# A nanobody against a bacterial DUF2442 protein

Oily side chains gain from being buried, while charged ones resist burial unless they find a partner. A binder must reconcile the two on this bacterial DUF2442 domain-containing protein, where aspartates lie beside a largely helical surface of aromatic and aliphatic residues.

Target sequence: MTNLGQLVKVASVEPLTGFNVRVVFQDGTVKQLDLSSYLRGPIFRSIREDIETFRALTVENGVITWSNGADIDPDVLYYGLTPAWMEQAEEAGIASERQ

Starting nanobody: QVQLQESGGGLVQAGGSLRLSCAGSGRLSDSYALAWFRQAPGKEREFVSSINGRDGSTVYRDSVKGRFTIARDNAANAVYLQMNSLKPEDTAVYYCAAFDFDLLRLYWGQGTQVTVSS

The predicted pose of the binder on its target:
């Protein structure tokens, strides 16, 4: 399998209050993000239930990672794809029902 | 474990139409959102359209709304992007993507070139 897209990489991540982080991407882009809505899947359970486990995140090979092996694809954060964005588009009218 | 393959790109005159196809290997189940992105030379990759795998609801970037239609064919394990009234600014490599909500993983296809000439 060949992937033609740019590999988006995280340069650094800093935990802030709660589940907020400051993420610096390799291209210099800086984003402050609330990760709480991302931590929904079973592999993230221990992370969302224990703030100290959450705060122990690292960057490994350009990817935000926790010790249990959970990680977040940098593309998801960089392009602003969230579970809420995809799920709420239909509810909030982001689908642009204006015609 | 999703592998995506785009097709249908090419050269078309302004005002014309193209239909992009994205075939998936593995399961494009109801738990995935399926999307099209595009990247023009020298620009960042941008969202174009998505379809929710659970309920079929769709989202469109404002600049393509009313001209592009995303559709899913579960029998063919595929997603399509019908592009009408094409403009030169639609010229880009178009990427199919699948988003796994549980793993926070985004799976990309290889891209297909769309070139709109005036």

All structures and outcomes here are computational predictions, and none has been measured in an assay. Numbering runs sequentially along each chain, without an antibody scheme.

The nanobody approaches with its CDR3 loop and a framework face, on which Phe37, Phe47 and Trp108 meet target Tyr79, Trp85 and Asp75, respectively. Every substitution is in the binder. Each mutant is compared with the working design, the best so far, which is initially the starting nanobody.

## 1. Position 104

This mutant has asparagine in place of Leu104, a CDR3 residue that rests against target Tyr38, Phe44 and Ile72 and makes a backbone-to-backbone hydrogen bond with target Asp73. The modelled interface is essentially unchanged, and leucine stays.

In a shifted pose, asparagine keeps those contacts and hydrogen-bonds to the backbone of target Tyr38. Being close to leucine in shape, it probably fits the same space, with the new bond offsetting the cost of burying an amide.

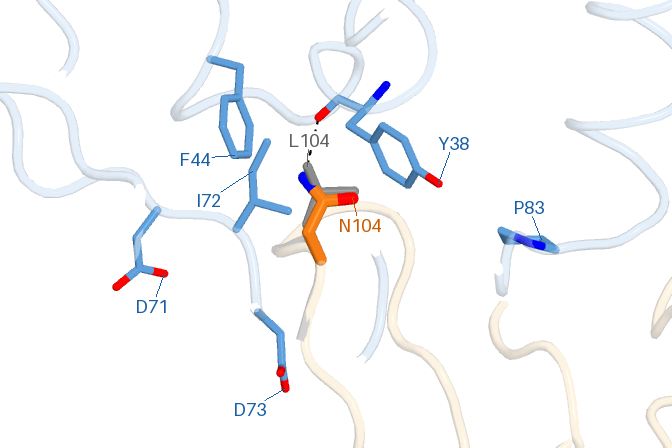
Asparagine in place of Leu104 is shown with target Tyr38, Phe44, Ile72 and Asp73, with the old side chain gray, the new one orange and target residues blue. Only one of the repeated predictions is pictured each time, with dashes for its possible hydrogen bonds; a bond that most other predictions lack is treated as absent in the text.

## 2. Position 103

Proline goes in place of Leu103, which only grazes target Phe44 and Asp71 from CDR3. The substitution is computed to be strongly unfavorable and is dropped.

No reliable pose emerges. So little contact is at stake that the likelier cause is proline's constrained backbone, which could distort the neighboring stretch of loop.

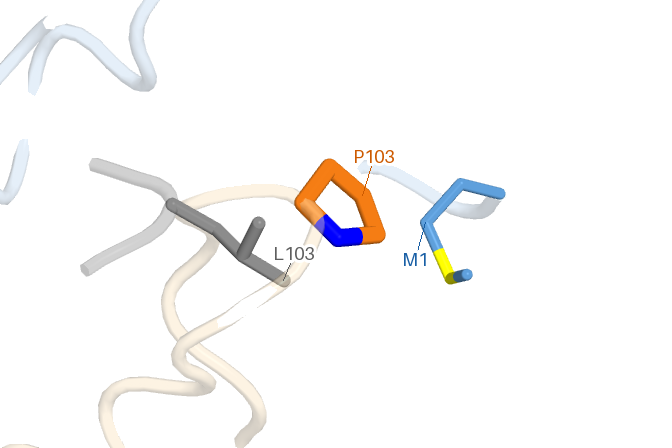
Proline in place of Leu103 is shown with target Met1.

## 3. Positions 50 and 105

Threonine in place of Ser50 accompanies serine in place of Arg105. Ser50, in CDR2, brushes target Met86, while Arg105, in CDR3, forms a salt bridge with target Asp71. The modelled interface deteriorates sharply, and neither change is kept.

The complex has no dependable geometry. Serine cannot replace the charge pair, and threonine's branch may crowd its surroundings, but their effects cannot be separated.

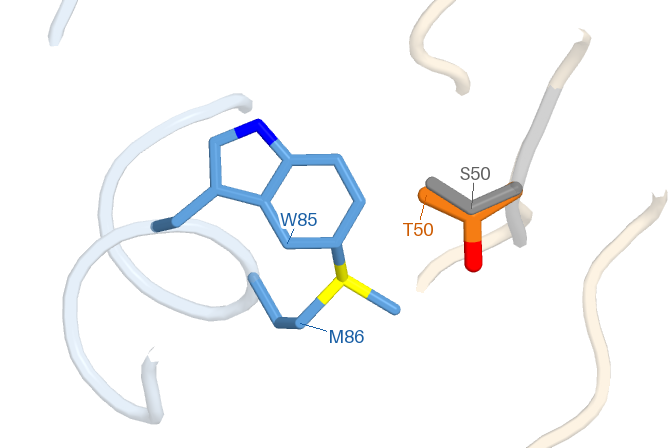
Threonine in place of Ser50, laid onto the earlier design's pose, is shown with target Trp85 and Met86.

## 4. Position 50

Here the sole change is asparagine in place of Ser50, at the edge of target Met86. It is predicted to impair binding severely, so serine remains.

The model cannot place this mutant with confidence. A larger polar group may find neither room nor a partner beside the methionine.

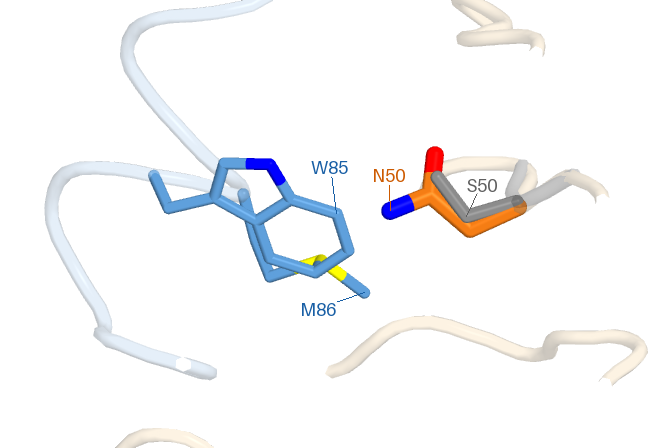
Asparagine in place of Ser50, laid onto the earlier design's pose, is shown with target Trp85 and Met86.

## 5. Position 99

Arginine is put in place of Phe99, whose ring lies against target Val76, Pro83 and Met86 from CDR3. The result is computed to be highly unfavorable and is set aside.

No credible pose is found. These nonpolar neighbors offer little to compensate a charged group for leaving water, which probably explains the loss.

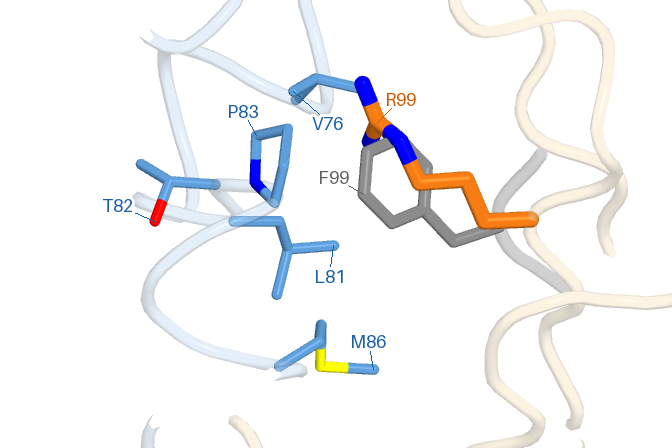
Arginine in place of Phe99, laid onto the earlier design's pose, is shown with target Val76, Leu81, Pro83 and Met86.

## 6. Position 106

The mutant carries phenylalanine in place of Leu106. This CDR3 leucine touches target Leu81 and hydrogen-bonds through its backbone to target Asp73. The modelled interface deteriorates greatly, and leucine is retained.

The binding geometry becomes uncertain. Both side chains are hydrophobic, so shape is the likely difficulty: a rigid ring could push the backbone away from its partner.

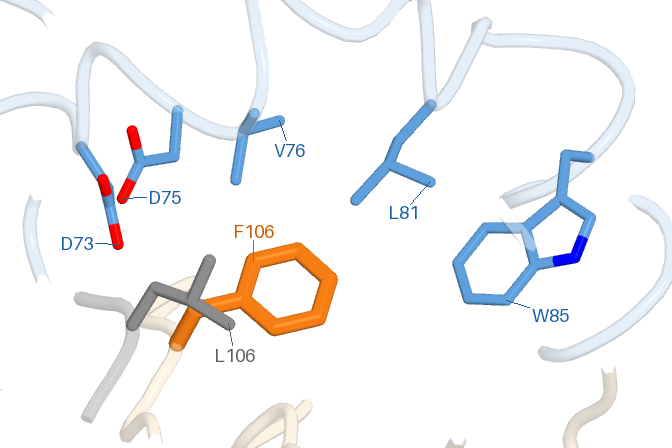
Phenylalanine in place of Leu106 is shown with target Asp73, Asp75, Val76 and Leu81.

## 7. Position 101

Leucine stands in place of Phe101, a CDR3 residue covering target Pro83 and Met86. Predicted binding is about the same, and the working design keeps phenylalanine.

The pose shifts, with leucine reaching the proline but not the methionine. A smaller nonpolar contact apparently suffices here.

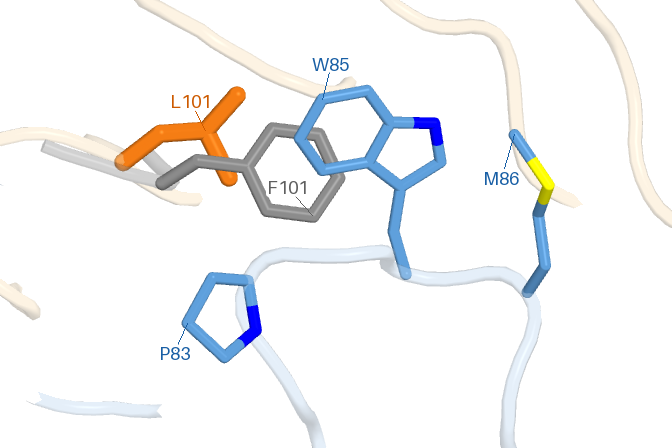
Leucine in place of Phe101 is shown with target Pro83, Trp85 and Met86.

## 8. Positions 59 and 106

Arginine in place of Val59 is combined with tryptophan in place of Leu106. The CDR2 valine contacts target Ala89, and the leucine engages target Asp73 and Leu81. Together the substitutions are predicted to impair binding greatly, and both are discarded.

No pose can be trusted. Tryptophan may repeat the difficulty seen with phenylalanine, although the arginine could also contribute.

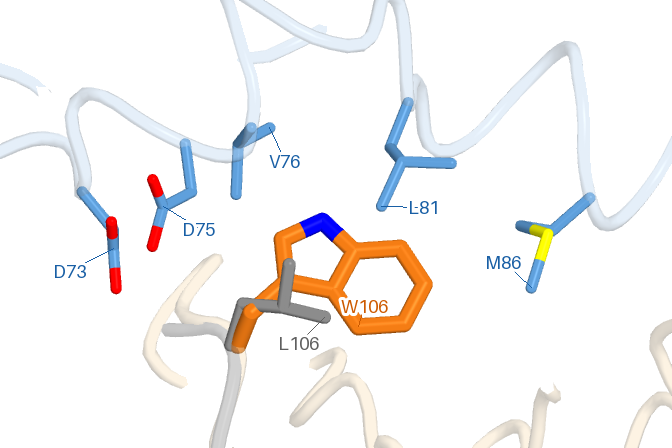
Tryptophan in place of Leu106, laid onto the earlier design's pose, is shown with target Asp73, Val76 and Leu81.

## 9. Positions 99 and 105

Arginine in place of Phe99 returns, now with lysine in place of Arg105. The original residues meet the target's Val76, Pro83 and Met86 patch and its Asp71, respectively. The pair is computed to be very unfavorable and is not adopted.

Again the pose is unresolved. Arg99 alone did comparable harm, so this says little about lysine, which preserves the positive charge.

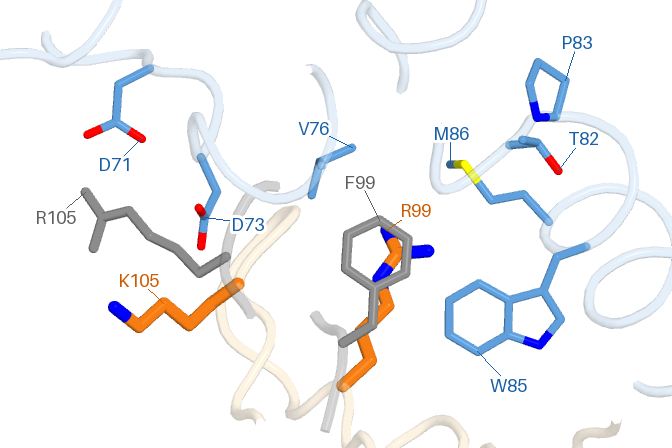
Arginine in place of Phe99 and lysine in place of Arg105 are shown with target Asp71, Val76, Pro83 and Met86.

## 10. Positions 103 and 104

This mutant has isoleucine in place of Leu103 and glutamine in place of Leu104. The first leucine skims target Phe44 and Asp71, and the second nestles against target Tyr38, Phe44 and Ile72. The modelled interface deteriorates drastically, so both leucines stay.

No convincing complex results. Since asparagine was tolerated at 104, polarity alone is an unlikely explanation. Glutamine's length or isoleucine's branch near the backbone could be responsible.

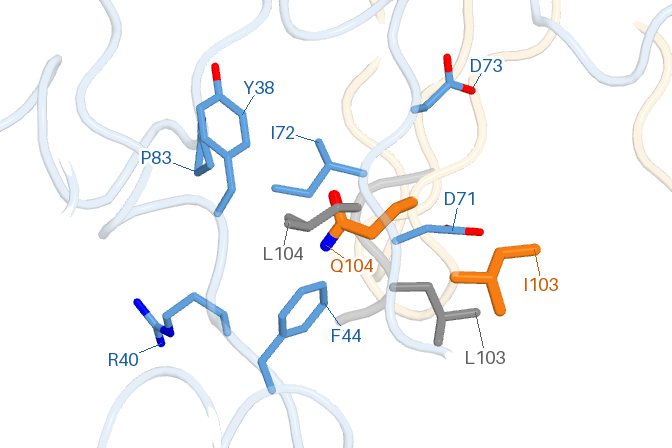
Isoleucine in place of Leu103 and glutamine in place of Leu104 are shown with target Tyr38, Phe44 and Ile72.

## 11. Positions 102 and 104

Glutamate in place of Asp102 joins phenylalanine in place of Leu104. The CDR3 aspartate lightly touches target Gly41, Ile43 and Phe44, near the leucine's seat on target Tyr38, Phe44 and Ile72. Predicted binding is severely impaired, and the mutant is dropped.

Its placement is unreliable. Both side chains grow, which suggests crowding without identifying the culprit.

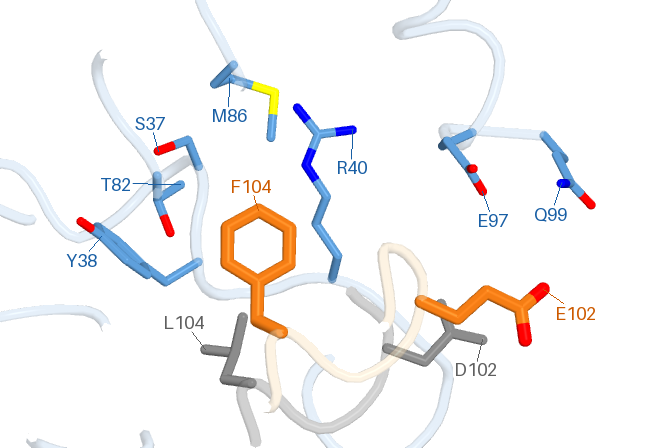
Glutamate in place of Asp102 and phenylalanine in place of Leu104 are shown with target Ser37, Tyr38 and Arg40.

## 12. Positions 105 and 106

Lysine in place of Arg105 comes with tyrosine in place of Leu106, altering the segment that holds target Asp71, Asp73 and Leu81. This is computed to be strongly unfavorable, and the working design stands.

The model settles on no firm pose. Another ring at 106 is a plausible cause, though lysine's role remains unknown.

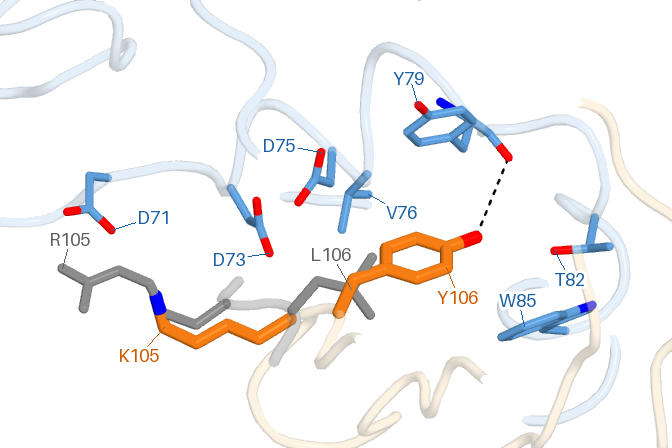
Lysine in place of Arg105 and tyrosine in place of Leu106 are shown with target Asp71, Asp73, Asp75 and Val76.

## 13. Position 52

Serine goes in place of Asn52, a CDR2 residue in marginal contact with target Glu87. The substitution is computed to be roughly neutral and is not carried forward.

After a shift in pose, serine lies against target Met86 and binder Phe47 reaches target Ile94. These contacts bring no clear benefit, perhaps because they are peripheral.

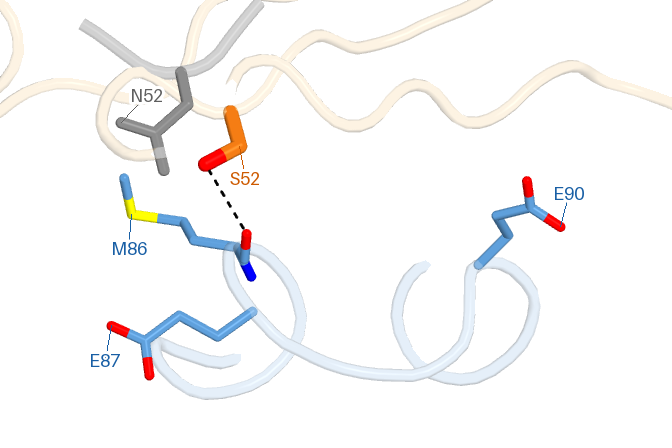
Serine in place of Asn52 is shown with target Met86, Glu87 and Glu90.

## 14. Position 106

Glutamate is tried in place of Leu106, the partner of target Asp73 and Leu81. It is predicted to impair binding heavily and is rejected.

No dependable pose remains. A carboxylate would trade nonpolar packing for a negative charge near target Asp73 and Asp75, a likely source of repulsion.

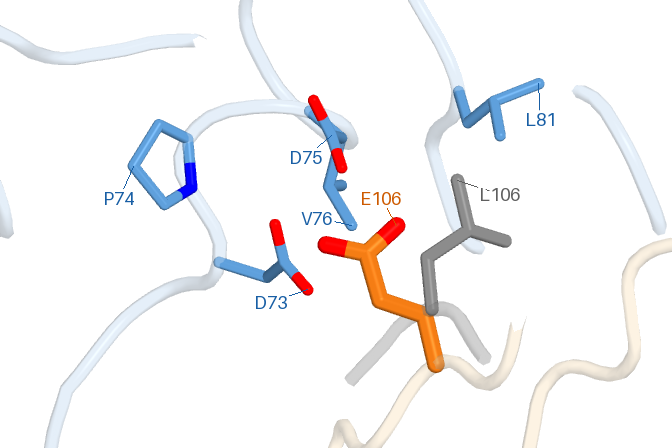
Glutamate in place of Leu106, laid onto the earlier design's pose, is shown with target Asp73, Asp75 and Leu81.

## 15. Position 105

The only change is threonine in place of Arg105, the salt-bridge partner of target Asp71. The modelled interface deteriorates steeply, and arginine is kept.

The pose is uncertain. Threonine has neither the charge nor the reach of arginine, so this isolated change suggests that the salt bridge matters.

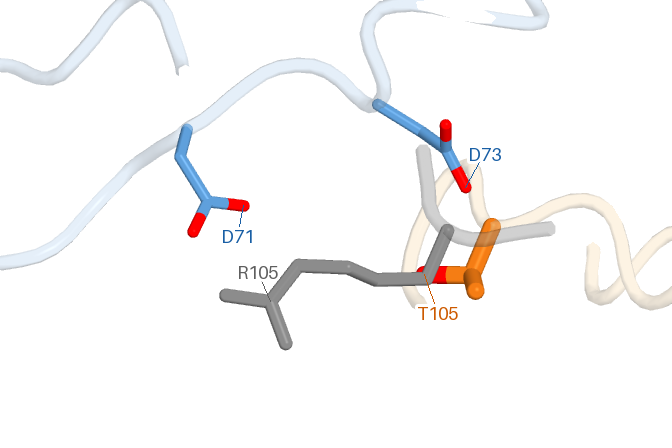
Threonine in place of Arg105 is shown with target Asp71 and Asp73.

## 16. Position 99

Isoleucine is put in place of Phe99, which packs against target Val76, Pro83 and Met86. The modelled interface improves, and this mutant becomes the working design.

The pose shifts so that isoleucine meets target Leu81 instead, while binder Phe101 gains target Thr82. Unlike arginine, isoleucine keeps the position nonpolar, and its smaller bulk may let the loop settle more comfortably.

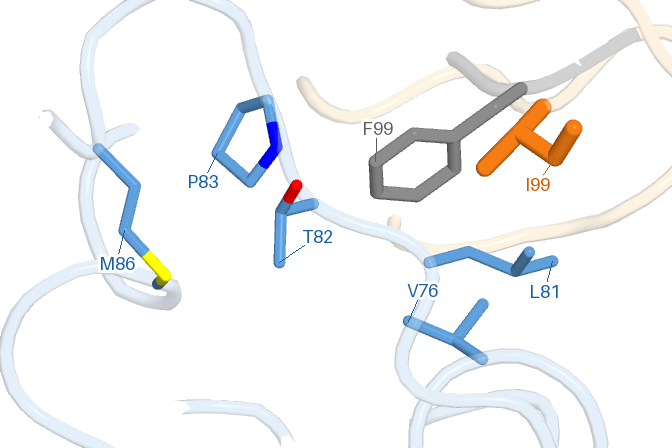
Isoleucine in place of Phe99 is shown with target Val76, Leu81, Pro83 and Met86.

## 17. Positions 102 and 104

On the Ile99 background, leucine in place of Asp102 is paired with arginine in place of Leu104. The aspartate now rests on target Pro42, while Leu104 still meets target Tyr38, Phe44, Ile72 and Asp73. The combination is computed to be highly unfavorable and is abandoned.

No reliable complex is obtained. A long, charged side chain may fit poorly where leucine and asparagine both sit, but removing the aspartate could matter too.

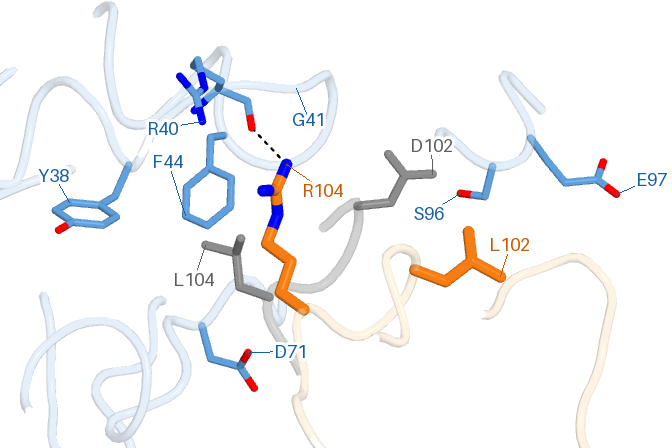
Leucine in place of Asp102 and arginine in place of Leu104 are shown with target Tyr38, Arg40, Gly41 and Phe44.

## 18. Positions 50 and 52

This mutant has alanine in place of Ser50 and aspartate in place of Asn52. In the working design, these residues just brush target Leu81 and Thr82, respectively. The pair is predicted to improve binding, and both substitutions join Ile99 in the working design.

In the shifted pose, alanine packs against target Trp85 and Met86, while aspartate only grazes Met86. Binder Val59 also reaches that methionine, and binder Arg45 gains a backbone hydrogen bond to target Tyr79. Against this, binder Tyr95 leaves target Leu4, and binder Glu44 sits near the like charge of target Asp27. A small methyl group plausibly suits this nonpolar surface better than serine, threonine or asparagine, but neither substitution is tested alone.

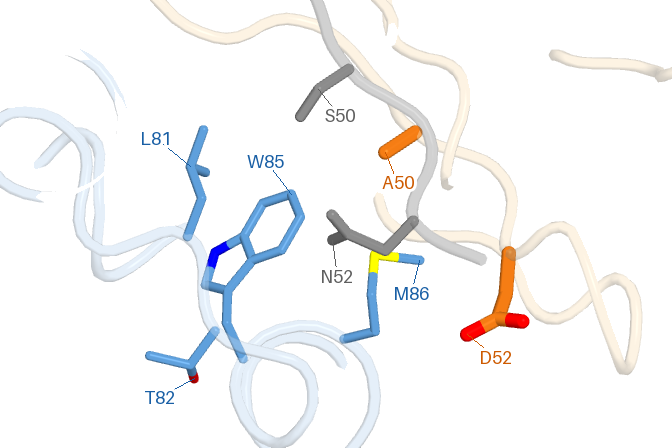
Alanine in place of Ser50 and aspartate in place of Asn52 are shown with target Leu81, Thr82, Trp85 and Met86.

## 19. Positions 57 and 105

Tyrosine in place of Ser57 accompanies threonine in place of Arg105. The CDR2 serine skims target Met86 and Glu90, and the arginine pairs with target Asp71. The modelled interface deteriorates, and neither is adopted.

A shifted pose survives, with tyrosine grazing target Met86 and threonine grazing target Asp73 and Val76. Binder Val59 loses target Met86 and Ala89, despite some new framework packing elsewhere. The missing salt bridge probably contributes, as it seemed to in mutant 15, while tyrosine's share is unknown.

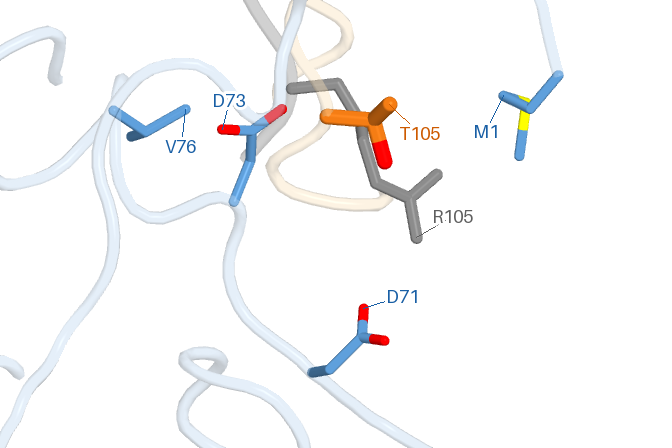
Threonine in place of Arg105 is shown with target Asp71, Asp73 and Val76.

## The resulting design

The best design is mutant 18, carrying Ala50, Asp52 and Ile99. It is predicted to bind far better than the starting nanobody, with moderate confidence in the modelled interface.

Final sequence: QVQLQESGGGLVQAGGSLRLSCAGSGRLSDSYALAWFRQAPGKEREFVSAIDGRDGSTVYRDSVKGRFTIARDNAANAVYLQMNSLKPEDTAVYYCAAIDFDLLRLYWGQGTQVTVSS

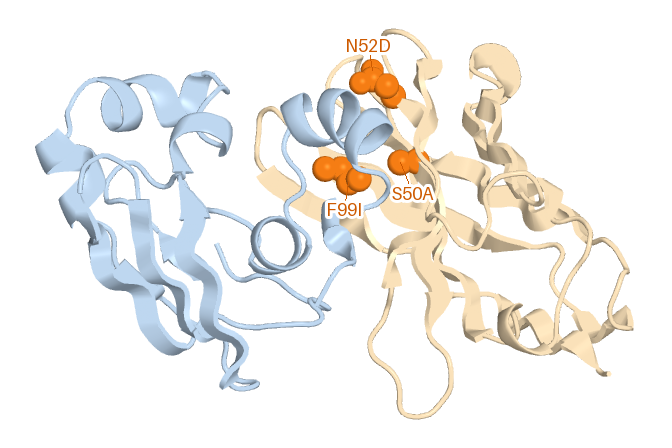
The whole final complex is shown with the target pale blue, the binder pale orange and the side chains that differ from the start as orange spheres.

## What this target asks of a binder

The predictions favor a CDR3 that pairs with the target's aspartates while presenting compact side chains around them. Binder Arg105 supplies the salt bridge to target Asp71, and the backbones at 104 and 106 hydrogen-bond to target Asp73. Position 104 accepts leucine or the similarly shaped asparagine against target Tyr38, Phe44 and Ile72. At 106, leucine is preferred over everything tried.

Along the target surface from Leu81 to Met86, the predictions favor nonpolar residues of modest size: isoleucine at binder position 99, phenylalanine or leucine at 101, and alanine at 50, though the last is supported only together with Asp52. Binder Phe37, Arg45, Phe47 and Trp108 add framework contacts with target Tyr79, Trp85 and Asp75, but were never varied.

The predictions argue against arginine at 99, asparagine at 50, proline at 103, a short neutral residue at 105, and rings or negative charge at 106. Larger residues at 104 also look risky, although that evidence comes only from double mutants.